Editing a minibinder against the flagellar secretion chaperone FliS

The target is FliS from Betaproteobacteria: MFSPQLSTRPGRPNPFANAYRQIGHQTAVATATPHRLIEMLFEGLMDALAQARGAIRAGQVEAKGRALGRAARIVDEGLRAALDLRGGGALAADLHALYGYLSMRLTSANLHSDEQAIEECQRLLAPLKDAWHEIGPKVDGHAR

We start from this 84-residue minibinder: SKELLDAINGFINFLEWVAEAAIELFDEKDKNRILRKVVGYLEQAAKDTEERAEKSKDEEEKKALLKLAKKARRYAEEFRGKIN

Computed backbone of the complex, before any changes:
Amino acid sequence: MFSPQLSTRPGRPNPFANAYRQIGHQTAVATATPHRLIEMLFEGLMDALAQARGAIRAGQVEAKGRALGRAARIVDEGLRAALDLRGGGALAADLHALYGYLSMRLTSANLHSDEQAIEECQRLLAPLKDAWHEIGPKVDGHAR
Amino acid sequence: SKELLDAINGFINFLEWVAEAAIELFDEKDKNRILRKVVGYLEQAAKDTEERAEKSKDEEEKKALLKLAKKARRYAEEFRGKIN
């Protein structure tokens, strides 16, 4: 006769899901899941970066400044601020460092109209957005 | 620059985590698709980091960048081996 284990699992929660747990308690969009809120931030960020590059190419300084300002706010006030540094473990700390670097690069891109700095940000962000999309159904704590 | 090194390291660790999640949580078809993407991202990160190391005038920074590039390439090789 086997002893059943109780229903608890001692394993660690998925660190990626835990890195952003705070965002699920925000009231800005009551109908969006926690996973969808972060996905919307990535979408808005990539859109702002594309707009900034277009504005640089067109010589549109005010449009560039608005696009890069929006991108920086999404990084700092959305993605970076949503990290749970106390409970999100090493992944939250790693992402916090990455977002800090991106914030620095966006500030430099705005000051110097540096399209290559924007391209660097896009290359680092695309895998994050792609991975968030790919693994979200398995790691999202979304209530069914 | 410490900020650059920490960012590259964090990015590589993130990709390693994604690969481990793919292996643990997904069926073979989806695992293989995700691992192919992760391997590609790791190889590109290694290439970009090697290029930065070539241009660096700081010998300590160059050594750190090459160590990170080697880390990224080692992960890429490991995860490529898990694609069926």
């Amino acid at each position: 006769m086997f002893s059943p284990q109780l229903s608890t699992r001692p394993g660690r929660p998925n660190p990626f899901a835990n890195a952003y747990r705070q965002i699920g308690h925000q009231t800005a969009v009551a109908t969006a899941t926690p996973h969808r809120l972060i996905e919307m931030l990535f979408e808005g960020l990539m859109d702002a970066l594309a707009q900034a590059r277009g504005a640089i190419r067109a010589g549109q300084v005010e449009a560039k400044g608005r696009a890069l300002g929006r991108a920086a706010r999404i990084v700092d006030e959305g993605l970076r601020a949503a990290l749970d540094l106390r409970g999100g473990g090493a992944l939250a700390a790693d992402l916090h460092a990455l977002y800090g670097y991106l914030s620095m690069r966006l500030t430099s891109a705005n000051l110097h109209s540096d399209e290559q700095a924007i391209e660097e940000c896009q290359r680092l962000l695309a895998p994050l957005k792609d991975a968030w999309h790919e693994i979200g159904p398995k790691v999202d704590g979304h209530a069914r | 620059s410490k900020e650059l090194l920490d960012a590259i390291n964090g990015f590589i660790n993130f990709l390693e985590w994604v690969a481990e999640a793919a292996i643990e949580l997904f069926d073979e078809k989806d695992k293989n698709r995700i691992l192919r993407k992760v391997v590609g991202y790791l190889e590109q990160a290694a290439k970009d980091t090697e290029e930065r190391a070539e241009k660096s005038k700081d010998e300590e920074e160059k050594k750190a960048l090459l160590k990170l590039a080697k880390k990224a390439r080692r992960y890429a090789e490991e995860f490529r081996g898990k694609i069926n």

None of these binders has been made or tested, so every structure and outcome is a computed prediction.

Our first mutant is F11Y+V18I, and it is predicted to be a far inferior binder. In the starting design, binder Phe11 lies against target Leu124, Pro127 and Leu128, while binder Val18, also on the first helix, meets target Ala131. The mutant cannot be placed reliably. An added hydroxyl or extra bulk may fit this nonpolar surface poorly. We keep the starting design.

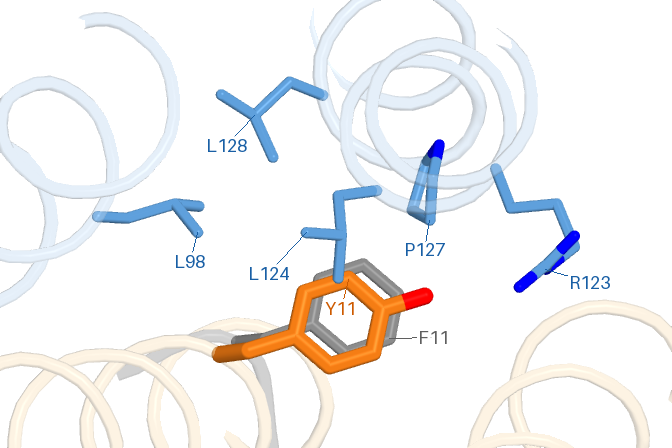
F11Y, with the old side chain gray, the new one orange, and target residues including Leu124, Pro127 and Leu128 blue. In every panel, a dashed line is a polar contact in that particular model; the description keeps to bonds found in a majority of the models.

Swapping in G10H+F14Y weakens predicted binding. Binder His10 hydrogen-bonds to target Asp94, which the glycine hardly reached, and binder Tyr14 bonds to the backbone of target Leu128. But binder Asn13 loses its own bond to Asp94, and binder Ala7 and Phe11 lose some packing. The new contacts seem to come at their neighbours' expense, and we keep neither edit.

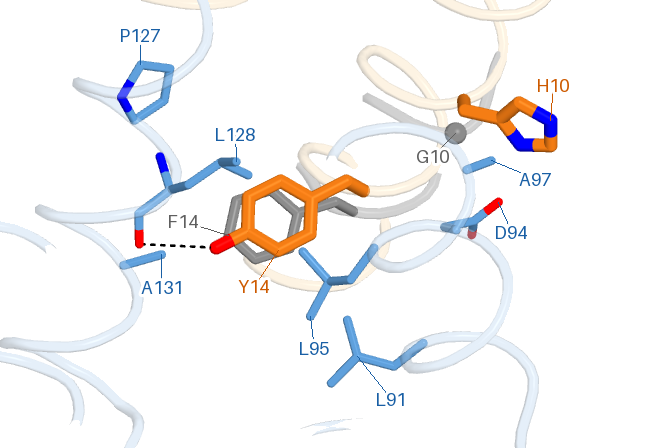
G10H+F14Y among target Leu91, Asp94, Ala97 and Leu128.

If F11Y+F26H is introduced, the prediction is impaired binding. The pose moves, and binder Tyr11 trades target Leu128 for Leu98. In the binder's loop, Phe26 rested on target Ile135 and Lys138, whereas His26 only grazes target Gln5. Either edit could be responsible, and both are dropped.

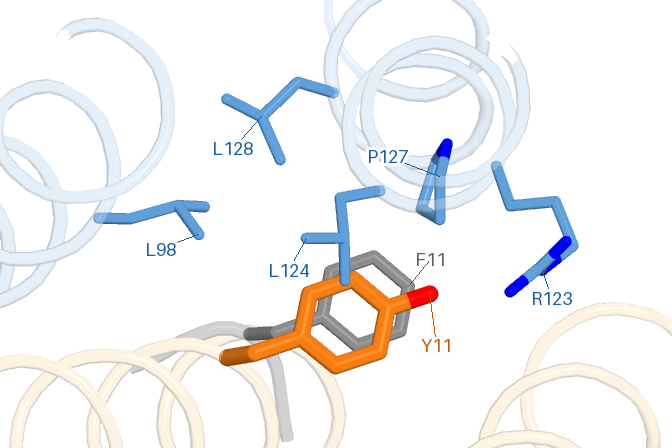
F11Y beside target Leu98, Leu124, Pro127 and Leu128.

With F14K+Y41V installed, we expect a far poorer binder. Binder Phe14 sat among target Phe16, Leu91, Leu128 and Ala131, and binder Tyr41, on the second helix, hydrogen-bonded to target Asp130. Now no dependable binding mode emerges. Burying lysine's charge in a greasy pocket is a likely cause, though the edits aren't separated. The starting design stays.

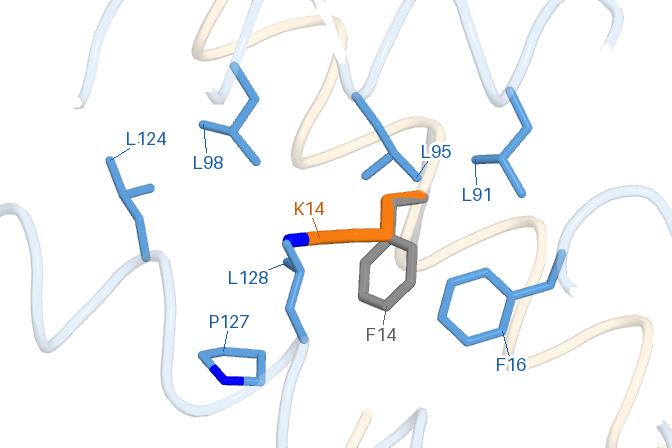
F14K laid onto the earlier design's pose, near target Phe16, Leu91 and Leu128.

Swapping in R52K gives a stronger predicted binder and a new running best. On the binder's second helix, lysine keeps the salt bridge that arginine made with target Glu120. Far away, binder Ala21 gains contact with target Ile135, but nothing local explains the improvement.

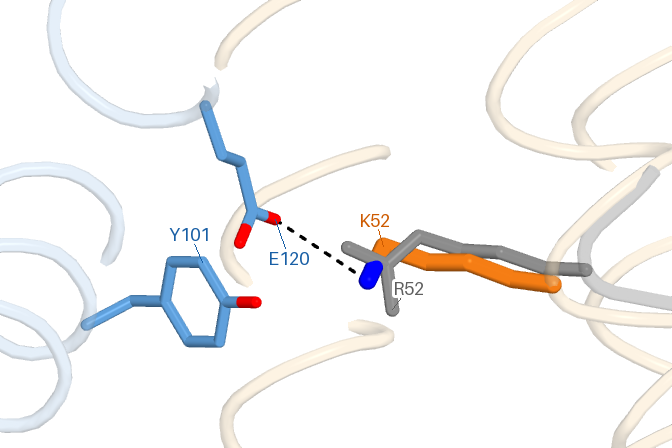
R52K with target Tyr101 and Glu120.

For K70E, the computed verdict is essentially no change. This position on the binder's third helix has no lasting contact with the target under either charge, which probably explains the indifference. We keep the lysine.

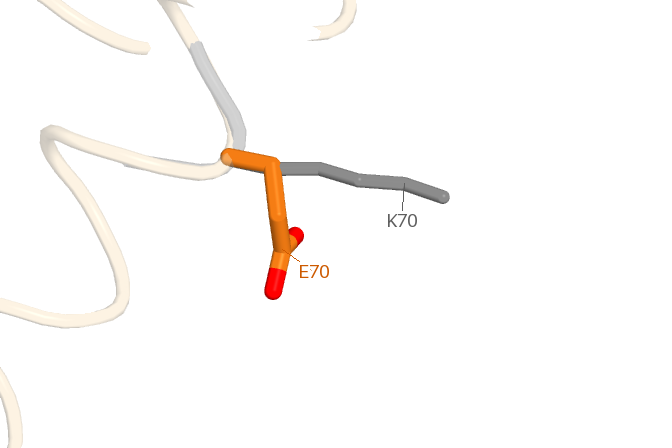
K70E, with the old binder laid onto the new pose and no target residue close enough to draw.

With E3V+Y41N installed, the binder is predicted to be superior. Binder Glu3 touched target Met104, and valine reaches target Tyr101 as well, plausibly a better match for that nonpolar patch. Binder Asn41 stays against target Pro127 but gives up tyrosine's hydrogen bond to target Asp130. We can't divide the credit, and both edits go forward.

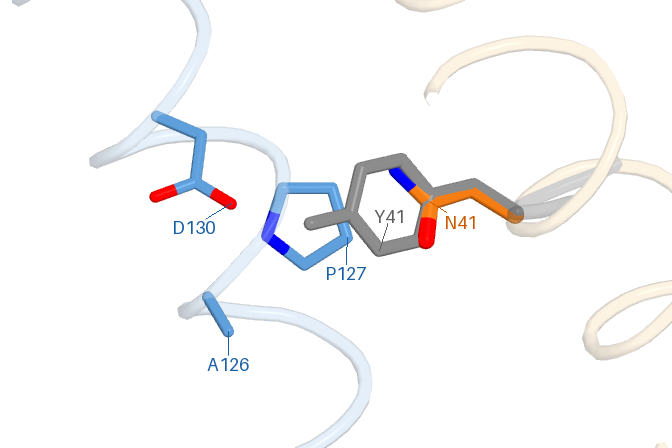
Y41N beside target Ala126, Pro127 and Asp130.

Swapping in A7Y+W17V+N41D leaves a much weaker predicted binder, with no trustworthy placement. Binder Ala7 was tucked against target Leu98 and Tyr101, binder Trp17 against target Leu91, and binder Asn41 against target Pro127. Crowding, a lost aromatic ring and a new acid near target Asp130 could each hurt. We drop all three.

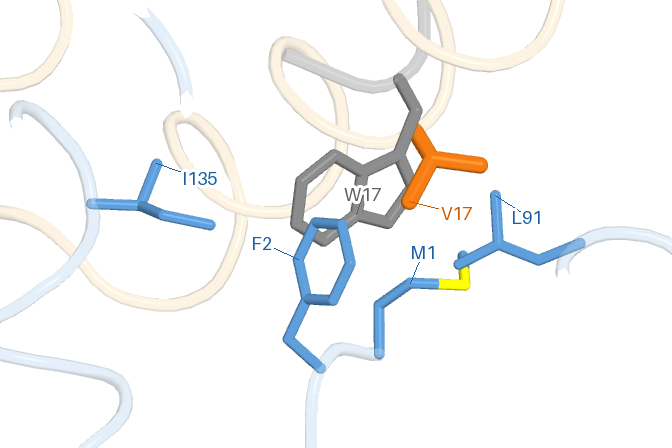
W17V with target Met1, Phe2, Leu91 and Ile135.

If F26L is introduced, modelled binding suffers. Leucine in the binder's loop still touches target Lys138 but no longer Ile135, and binder Val18 loses that same isoleucine. Binder Glu24 picks up target Arg9, apparently without making up the difference. The cost may lie in this wider rearrangement, and we keep phenylalanine.

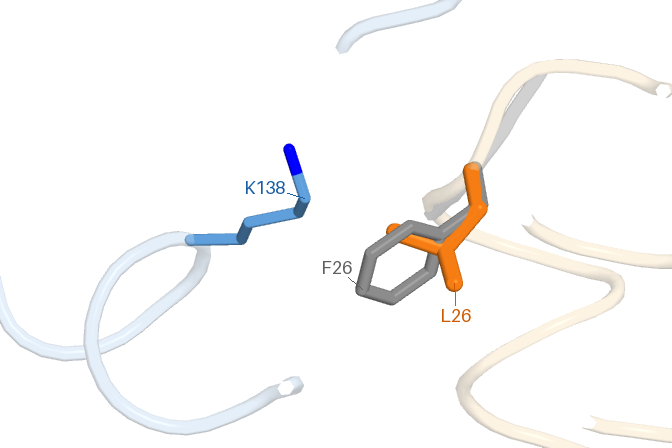
F26L near target Lys138, with the old binder laid onto the new pose.

With F14Y+L15F installed, we get a better predicted binder, and it becomes the running best. Binder Tyr14 lets go of target Leu91 but hydrogen-bonds to the backbone of target Leu128 and Trp132. Binder Leu15 only brushed target Pro127, whereas phenylalanine covers target Pro127, Leu128 and Ala131. These gains seem to outweigh a lost salt bridge from binder Asp48 to target Arg123. Notice that F14Y also appeared in a losing pair, so its company appears to matter.

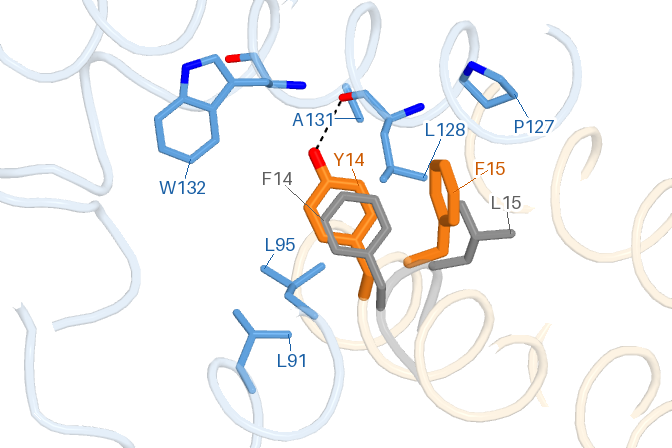
F14Y+L15F against target Leu95, Pro127, Leu128, Ala131 and Trp132.

Swapping in V18L+N41Q makes predicted binding far weaker. Both positions keep their partners, target Ala131 and Ile135 for binder Leu18, and target Pro127 for binder Gln41. Yet binder Phe11 loses target Pro127, binder Phe15 loses target Ala131, and binder Tyr14 loses its bond to target Trp132. Perhaps the longer side chains prop the interface open. Neither is kept.

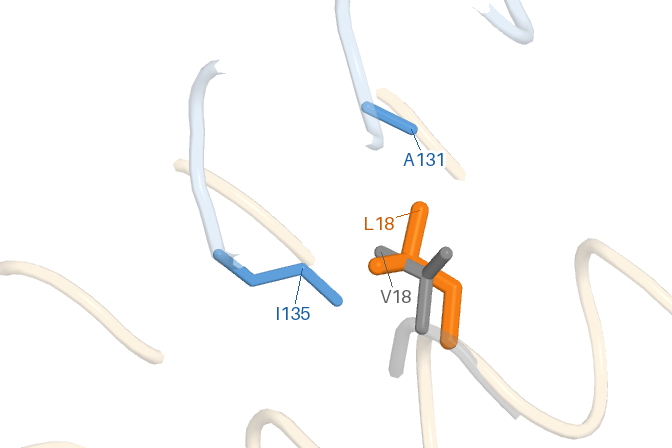
V18L beside target Ala131 and Ile135.

If F26R+K52D is introduced, predicted binding is about unchanged. Binder Arg26 abandons target Ile135 and Lys138, and binder Asp52 loses the salt bridge to target Glu120. A new bridge from binder Glu24 to target Lys138 may compensate, but the contacts don't fully explain why these losses are tolerated when F26L was not. The running best stands.

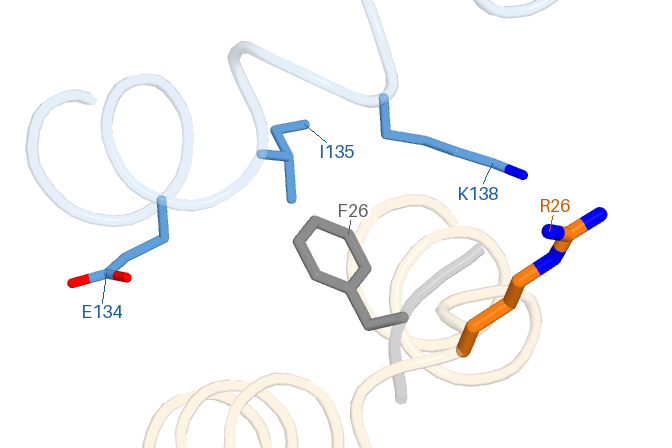
F26R with target Glu134, Ile135 and Lys138.

With Y14F+A21V+N41Y installed, the modelled binder is superior. Binder Phe14 gives up the backbone hydrogen bonds and regains target Leu91. Where alanine scarcely reached target Val139, binder Val21 nestles against target Pro15, Ile135 and Val139. Binder Tyr41 restores the bond to target Asp130, and binder Asp48 again pairs with target Arg123. Fuller packing and recovered polar contacts may both help, and all three edits go forward.

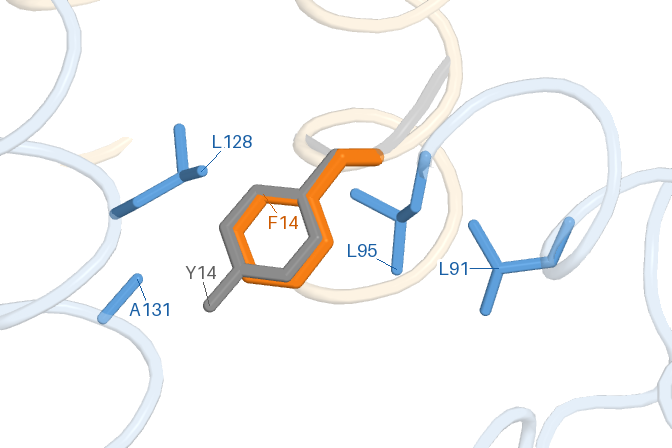
Y14F among target Leu91, Leu95, Leu128 and Ala131, with the old binder laid onto the new pose.

Swapping in A7L+F26W is predicted to weaken binding greatly, and no convincing complex forms. Binder Ala7 fitted against target Leu98 and Tyr101, and binder Phe26 against target Ile135 and Lys138. Both edits add bulk. Enlarging Ala7 has accompanied a collapse before, which suggests tight space without proving it. We discard the pair.

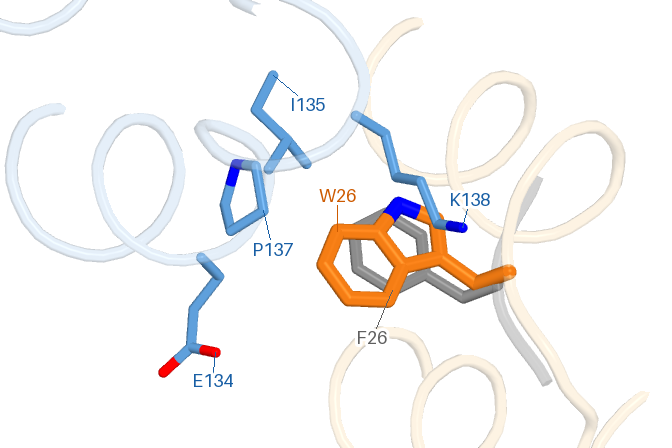
F26W near target Glu134, Ile135, Pro137 and Lys138.

If F14E+F15W+E16W is introduced, the computed verdict is severe impairment, with no reliable pose. Binder Phe14 and Phe15 covered the nonpolar surface around target Leu128 and Ala131, while binder Glu16 only skimmed target Arg9, Arg12 and Pro13. A buried charge at position 14 is again a suspect, though the tryptophans may also crowd. None is kept.

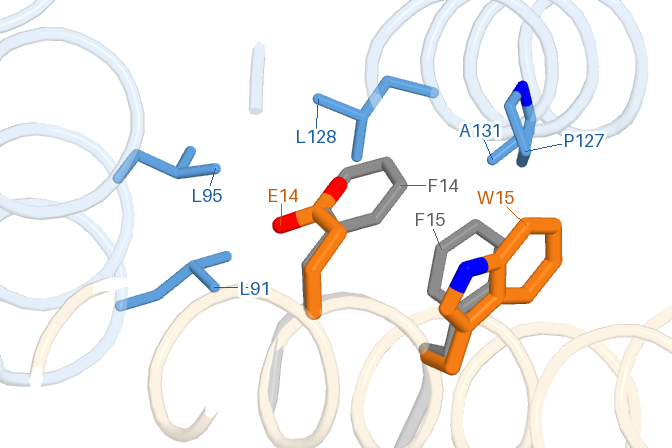
F14E+F15W with target Leu91, Leu95, Pro127, Leu128 and Ala131.

With V3L installed, we expect an equivalent binder. Binder Leu3 meets target Tyr101 and Met104 just as valine does, so the extra carbon seems to add little. Valine stays.

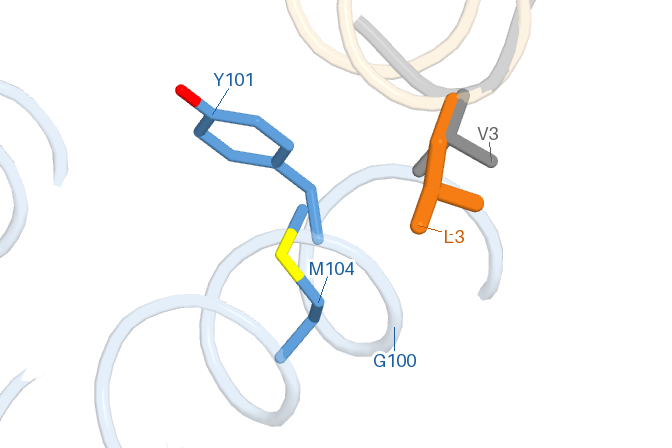
V3L beside target Gly100, Tyr101 and Met104.

The best design overall carries E3V+L15F+A21V+R52K and is predicted to bind far better than the start, with a confidently modelled interface: SKVLLDAINGFINFFEWVAEVAIELFDEKDKNRILRKVVGYLEQAAKDTEEKAEKSKDEEEKKALLKLAKKARRYAEEFRGKIN

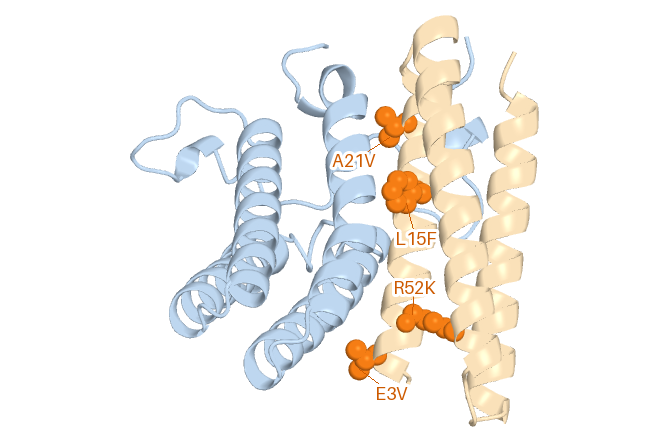
The final complex, with the target pale blue, the binder pale orange, and the side chains of E3V+L15F+A21V+R52K as orange spheres.

So what does FliS want from a binder? The predictions favor a long nonpolar face on the first helix. At its centre, binder Phe11, Phe14 and Phe15 cover the target's leucines, Pro127 and Ala131, and tyrosine can also serve at 14 alongside Phe15. At one end, valine or leucine at binder position 3 meets target Tyr101 and Met104. At the other, binder Trp17, Val18 and Val21 gather around target Ile135, joined by the loop's Phe26, which does better than leucine.

Along the second helix, the favored design pairs binder Arg33 and Lys37 with target Glu134, binder Tyr41 with target Asp130, binder Asp48 with target Arg123, and binder Lys52 with target Glu120, although the last three pairings look negotiable. The predictions argue against charge at binder position 14, tyrosine at 11, and larger side chains at 7 or 18. Those warnings all come from combined edits, so they remain inferences.